A tryptophan just ahead of a Cys-His-Pro-Cys motif marks this site on a TlpA family protein disulfide reductase from Carboxylicivirga. The binder is a nanobody. All structures and outcomes here are computed predictions, not measurements.

Target: MLAQEVENITISQLKERVAAGADTLYVINFWATWCHPCVEELPIFESDEVQQLGSNLKVLLVSLDFKSQKEKQLLPFLSKRQIKPEVVLLDERNPNEWIDKIDATWSGAIPATVVYHQKKKAFHEGEMDVPSLLELISNVQ

Starting nanobody: DVQLQASGGGSVQAGGSLRLSCVASQNIDIFPILGWYRQVPGSQRERVALIFDDVPAYAGSVEGRFTISRDNAKNSIYLQMNNLKPEDSAVYYCRALGPYDYWGQGTQVTVSS

Computed backbone of the complex, before any changes:
């Protein structure tokens, strides 16, 4: 089985992708393989309840794993767990510059989730379950 | 399970200095993210300084005045705070984020004008 392709992405590139997505509901989760609560929550993004929101849903998992360990840690993890949503690797060096671009209230803690729909945004820091994720999404619909 | 013990807080006049220490009960080199946060009653904790993969980062309000560092041999994280201002008054918490997310119990900093 071929390993999932993982692009390196900056926050500016992420925001450009969201802006280009028109009517797409973006569910963007910040996580890492070394973050146990992040890994425990990953299944909620593939839940039937979330997937039933429609064909305009895009889940994007943004990894904070180190770029130097993409091949030895991230890619094997994705293959072993058979992670289906698109995964990108964050290509930023200075947390001071990118954390606030996501949300001014974000402490930098993961897991964290931001949802975008058209021109609306909602942000949540911390672990979620399916009901709380659906509530976050409702804030941008 | 990891315990973090923060200390070094106190009262100081504006313009003064303090050095905060945080001692971990276990080896800190396994934590990719180490940091200091602060909280004023009624507000959420806010980021002050982080070390991410050995690269320090600071909130804009403290950049140039505060320095985060660590000593793996002593399982310790430090925050050197210079040129303190009244708005720096808060409870300061250290944090270690790796396999799990651990917080210290906090140490109070009070800066009087």
């Amino acid at each position: 089985m071929l390993a999932q392709e993982v692009e390196n992405i900056t926050i500016s590139q992420l925001k450009e992708r969201v802006a280009a997505g028109a009517d797409t509901l973006y569910v963007i989760n910040f996580w890492a393989t070394w973050c146990h609560p992040c890994v425990e929550e990953l299944p909620i993004f593939e839940s039937d309840e979330v997937q039933q929101l429609g064909s305009n849903l895009k889940v994007l998992l943004v990894s904070l794993d180190f770029k130097s360990q993409k091949e030895k840690q991230l890619l094997p993890f994705l293959s072993k767990r058979q992670i289906k949503p698109e995964v990108v690797l964050l290509d930023e060096r200075n947390p001071n510059e990118w954390i606030d671009k996501i949300d001014a209230t974000w402490s930098g803690a993961i897991p964290a989730t931001v949802v975008y729909h058209q021109k609306k945004k909602a942000f949540h820091e911390g672990e979620m379950d399916v009901p709380s994720l659906l509530e976050l999404i409702s804030n941008v619909q | 399970d990891v315990q973090l013990q923060a200390s070094g807080g106190g009262s100081v006049q504006a313009g003064g200095s303090l050095r905060l220490s945080c001692v971990a009960s276990q080896n800190i080199d396994i934590f990719p993210i180490l940091g200091w946060y602060r909280q004023v009653p009624g507000s959420q904790r806010e980021r002050v300084a982080l070390i991410f993969d050995d690269v320090p980062a600071y909130a804009g309000s403290v950049e140039g005045r505060f320095t985060i560092s660590r000593d793996n041999a002593k399982n310790s994280i430090y925050l050197q705070m210079n040129n303190l201002k009244p708005e720096d008054s808060a409870v300061y918490y250290c944090r270690a984020l790796g396999p799990y997310d651990y917080w210290g119990q906090g140490t109070q900093v009070t800066v009087s004008s």

Numbering is sequential along each chain, not an antibody scheme. Substituted residues belong to the nanobody, and the residues they contact belong to the target. Each trial is compared with the baseline, the best design so far.

Problem 1. In CDR1, Ile33 rests against target Trp34. What does Ile33 to Leu do?

Solution. Predicted binding is greatly reduced, and the baseline stays. No reliable pose emerges, so contacts cannot explain the result.

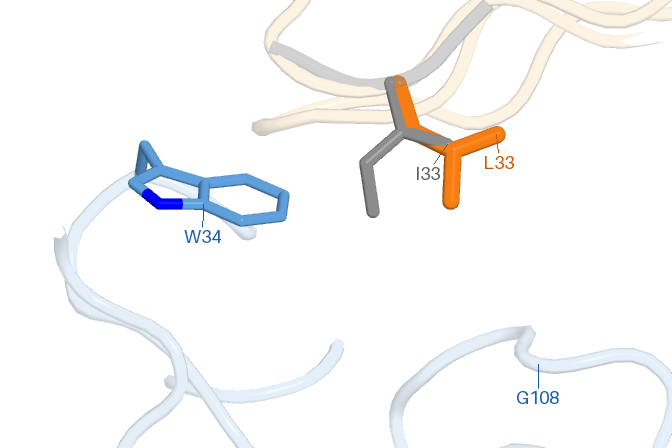
Ile33 to Leu, overlaid on the baseline pose near Trp34 and Gly108, with the old side chain gray, the new orange and target residues blue. In every panel, a dashed line is a polar contact in that particular model; the text goes by what most predictions agree on, which may be fewer bonds.

Problem 2. In CDR3, Leu97 also lies against target Trp34. How does Leu97 to Gln fare?

Solution. Predicted affinity increases, and Gln97 joins the baseline. It contacts Ala109 and hydrogen-bonds to the Ile110 backbone, although nanobody Phe52 loses Phe66. The amide probably helps by satisfying a backbone group that leucine cannot.

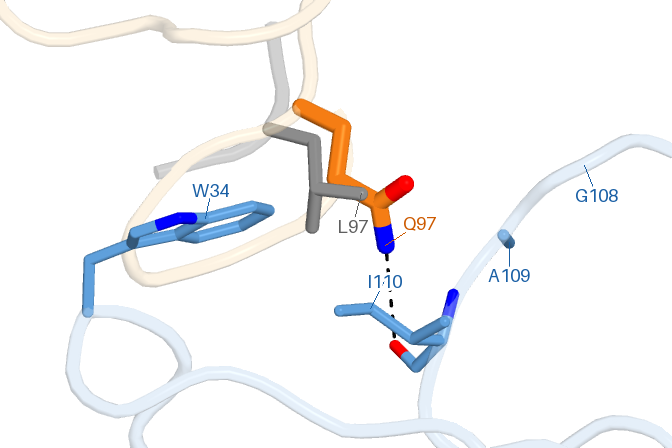
Leu97 to Gln beside target Trp34, Ala109 and Ile110.

Problem 3. CDR3's Tyr100 touches target His36 and Pro37. What follows from Tyr100 to Phe?

Solution. Predicted binding is essentially unchanged, so Tyr100 stays. Phenylalanine still meets His36, suggesting that the hydroxyl adds little.

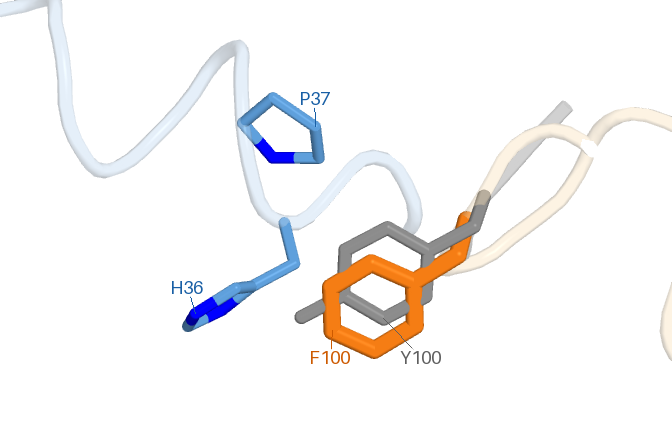
Tyr100 to Phe beside target His36 and Pro37.

Problem 4. In CDR2, Phe52 contacts target Leu64 and Pro95, and Ala59 grazes Asn96. CDR3's Arg95 hydrogen-bonds to Ser107 and forms a salt bridge with Glu125. What happens with Phe52 to His, Ala59 to Tyr and Arg95 to Leu?

Solution. The variant heavily underperforms in silico and has no dependable pose. Losing arginine's charge or making position 52 more polar could contribute, but the effects are inseparable.

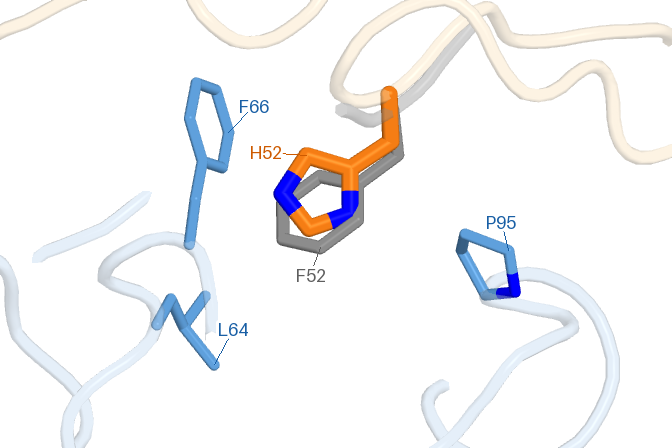
Phe52 to His, overlaid on the baseline pose near target Leu64, Phe66 and Pro95.

Problem 5. CDR3's Gly98 just brushes target Trp34 and Cys35. What about Gly98 to Met?

Solution. The modelled interaction gets much weaker, with no convincing placement. The loop may need glycine's small size or backbone freedom.

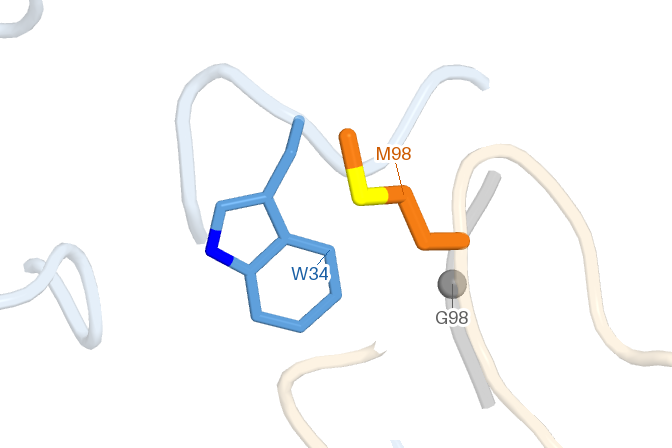
Gly98 to Met beside target Trp34.

Problem 6. Arg95 bonds with target Ser107 and Glu125. What does Arg95 to Ser do alone?

Solution. Predicted affinity decreases sharply. Ser95 makes no lasting contact, presumably lacking both reach and charge. A new backbone hydrogen bond from nanobody Ala57 to Asn96 does not compensate.

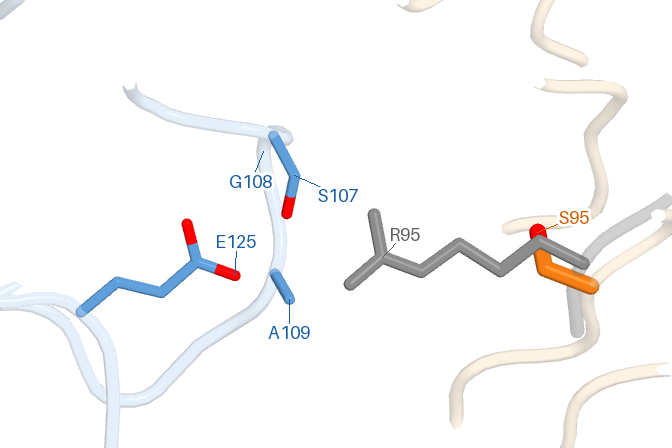
Arg95 to Ser near target Ser107 and Glu125.

Problem 7. The baseline still pairs Arg95 with Ser107 and Glu125. How does Arg95 to Gly compare?

Solution. Predicted binding is reduced. Both bonds disappear, the likely cause, while nanobody Gln97 gains packing against Ile110. The contacts do not clearly explain why glycine costs less than serine.

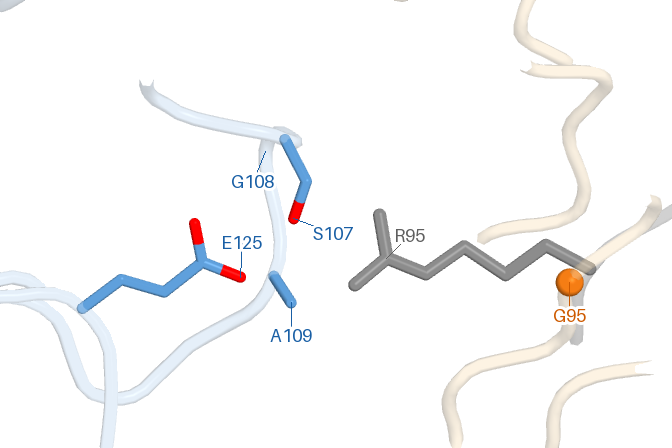
Arg95 to Gly near target Ser107 and Glu125.

Problem 8. CDR3's Pro99 sits against target His36, and their backbones share a hydrogen bond. What does Pro99 to Tyr change?

Solution. The modelled interaction gets much stronger, and Tyr99 is carried forward. It keeps both contacts and adds another hydrogen bond to His36. Elsewhere, nanobody Leu50 reaches target Ile99, and Phe52 regains Phe66. A polar aromatic residue plausibly suits histidine, though the distant packing may also help.

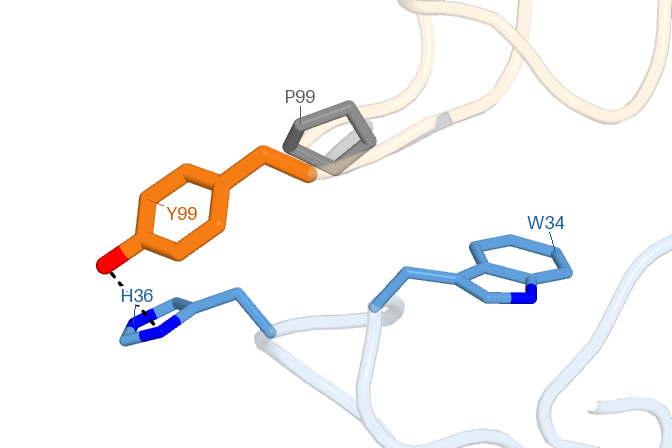
Pro99 to Tyr beside target Trp34 and His36.

Problem 9. CDR2's Asp53 touches target Phe66, while Tyr99 and Tyr100 engage His36. What results from Asp53 to Asn, Tyr99 to Met and Tyr100 to Asn?

Solution. Predicted affinity decreases steeply. Asn53 keeps Phe66, but nanobody Pro32 and Phe52 lose it. Met99 makes only backbone hydrogen bonds, to Trp34 and His36, and Asn100 has no stable partner. Removing both rings from His36 is one possible cause.

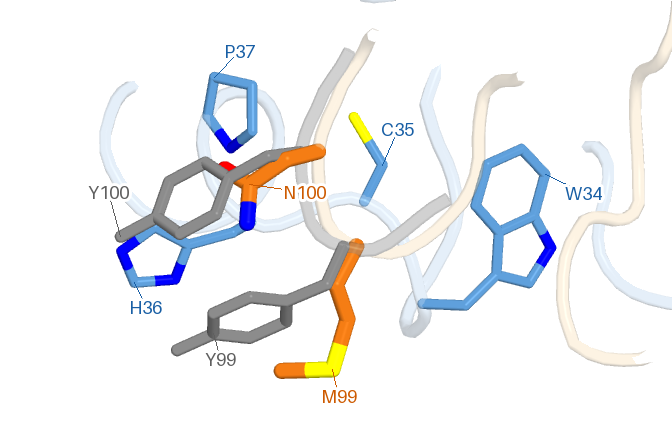
Tyr99 to Met and Tyr100 to Asn near target Trp34, His36 and Pro37.

Problem 10. CDR1's Pro32 contacts target Trp34 and Phe66; Phe52 meets Leu64, Phe66, Pro95 and Trp98; Asp53 touches Phe66. How do Pro32 to Asp, Phe52 to Val and Asp53 to Ala fare together?

Solution. They underperform badly in silico, leaving the pose uncertain. An added charge at 32 and smaller side chains nearby probably suit this hydrophobic patch poorly.

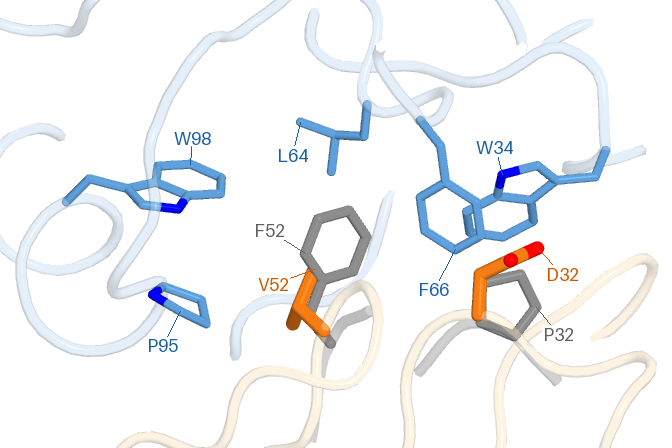
Phe52 to Val and Pro32 to Asp near target Trp34, Phe66 and Trp98.

Problem 11. Phe52 covers that same patch, the backbone of CDR2's Tyr58 hydrogen-bonds to target Asn96, and Tyr100 touches His36. What about Phe52 to Val, Tyr58 to His and Tyr100 to Ser?

Solution. Predicted binding is greatly reduced. His58 preserves the backbone bond, but Val52 reaches only Pro95, Ser100 lacks a consistent contact, and nanobody Leu50 loses Pro95 and Ile99. Lost packing seems responsible, though no substitution is isolated.

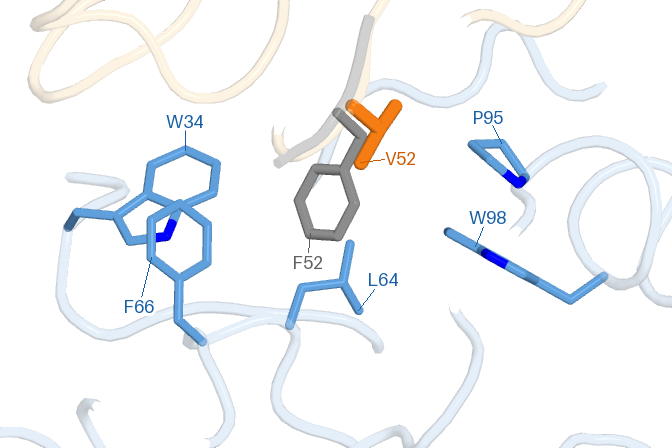
Phe52 to Val near target Leu64, Phe66, Pro95 and Trp98.

Problem 12. Gly98 lightly touches target Trp34 and Cys35. What does Gly98 to Val do?

Solution. The modelled interaction gets far weaker. Valine still only skims those residues, and despite some new packing elsewhere, Tyr99 loses a hydrogen bond to His36, Leu50 loses Ile99, and Phe52 loses Phe66. As with methionine, a side chain here may distort the loop.

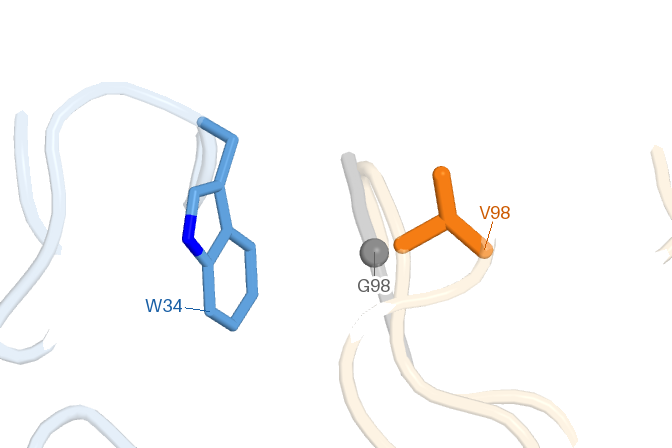
Gly98 to Val beside target Trp34.

Problem 13. CDR2's Val55 leans on target Arg93 and Pro95. What follows from Val55 to Gly?

Solution. Predicted affinity decreases greatly, and no trustworthy pose is found. Glycine probably removes useful packing and may loosen the loop.

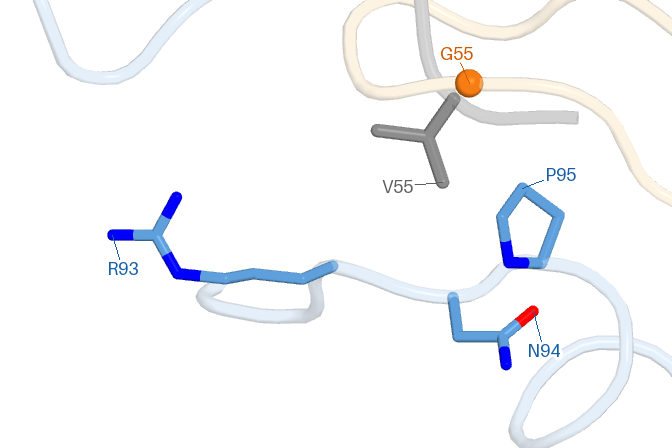
Val55 to Gly beside target Arg93, Asn94 and Pro95.

Problem 14. CDR1's Ile30 has no regular target partner, Ile33 touches Trp34, and Val55 meets Arg93 and Pro95. What happens with Ile30 to Leu, Ile33 to Leu and Val55 to Tyr?

Solution. The variant outperforms the baseline in silico, and all three substitutions are kept. Tyr55 spans Arg93, Asn94 and Pro95, Leu33 meets Gly108, and Leu30 remains unengaged. Nanobody Leu50 loses Ile99, and Phe52 loses Pro95. Tyrosine's broader surface may help, but cannot be credited alone. Leu33 was harmful in the first trial, so its effect apparently depends on context.

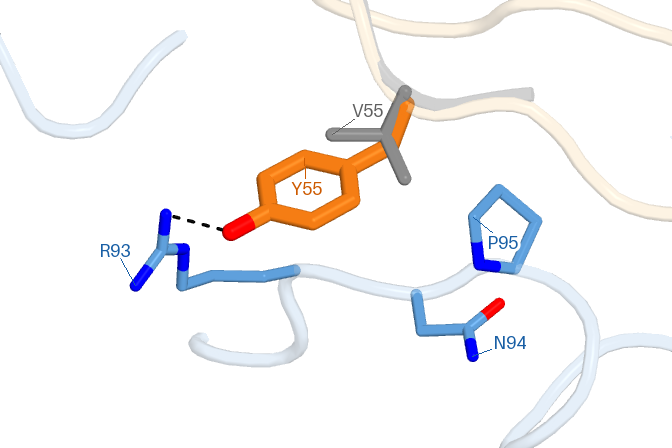
Val55 to Tyr beside target Arg93, Asn94 and Pro95.

Problem 15. Tyr55 covers target Arg93 through Pro95; Gln97 contacts Trp34, Ala109 and Ile110; Tyr99 bonds with His36. How do Tyr55 to Gly, Gln97 to Asn and Tyr99 to Pro fare?

Solution. Predicted binding is sharply reduced, without a settled pose. Earlier trials disfavor both Gly55 and Pro99, and asparagine may be too short to reach the Ile110 backbone.

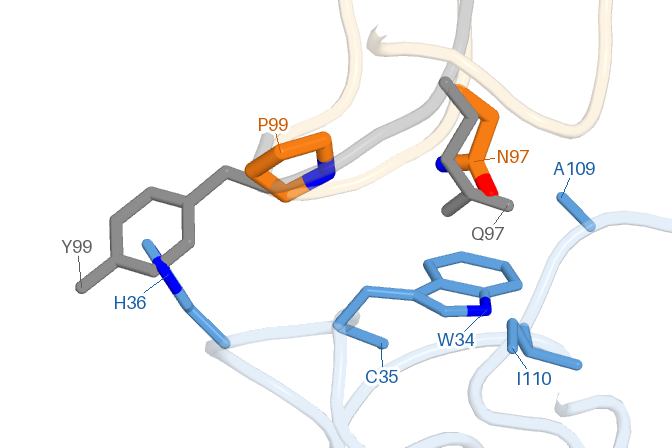
Tyr99 to Pro and Gln97 to Asn near target Trp34, His36 and Ile110.

Problem 16. Gln97 hydrogen-bonds to the target's Ile110 backbone, while Tyr99 and Tyr100 lie against His36. What results from Gln97 to Asp, Tyr99 to Phe and Tyr100 to His?

Solution. The modelled interaction gets much weaker, and the pose is unresolved. Aspartate is shorter and charged, and phenylalanine lacks a hydroxyl, so lost hydrogen bonds are a plausible but unproven cause.

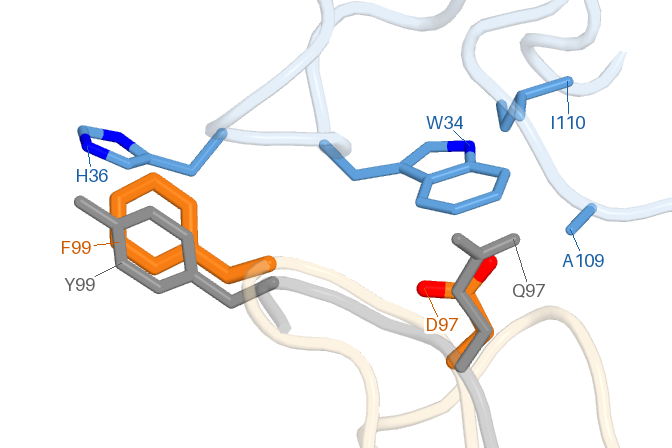
Tyr99 to Phe and Gln97 to Asp near target Trp34, His36 and Ile110.

The best design comes from trial 14 and carries Ile30 to Leu, Ile33 to Leu, Val55 to Tyr, Leu97 to Gln and Pro99 to Tyr. It far outperforms the starting nanobody in silico, with a confidently predicted interface.

Final nanobody: DVQLQASGGGSVQAGGSLRLSCVASQNIDLFPLLGWYRQVPGSQRERVALIFDDYPAYAGSVEGRFTISRDNAKNSIYLQMNNLKPEDSAVYYCRAQGYYDYWGQGTQVTVSS

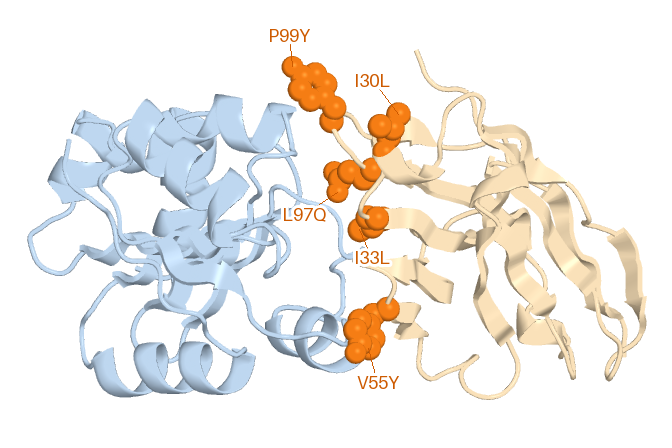
The final complex, with the target pale blue, the nanobody pale orange and substituted side chains as orange spheres.

The predictions favor a CDR3 with well-placed polar groups: Arg95 for target Ser107 and Glu125, Gln97 for the Ile110 backbone, and Tyr99 for His36. Position 100 accepts either tyrosine or phenylalanine. In CDR2, they favor broad packing, with Phe52 against target Trp34, Leu64, Phe66 and Trp98, and Tyr55 along Arg93 through Pro95, although support for both rings comes from combined substitutions.

Nanobody Pro32 also covers Trp34 and Phe66, while framework Tyr37 and Arg47, never varied, bond with target Ser107 and Asp100 respectively. The predictions argue against adding bulk at Gly98, shortening Arg95 to a neutral residue, or stripping the side chain from position 55.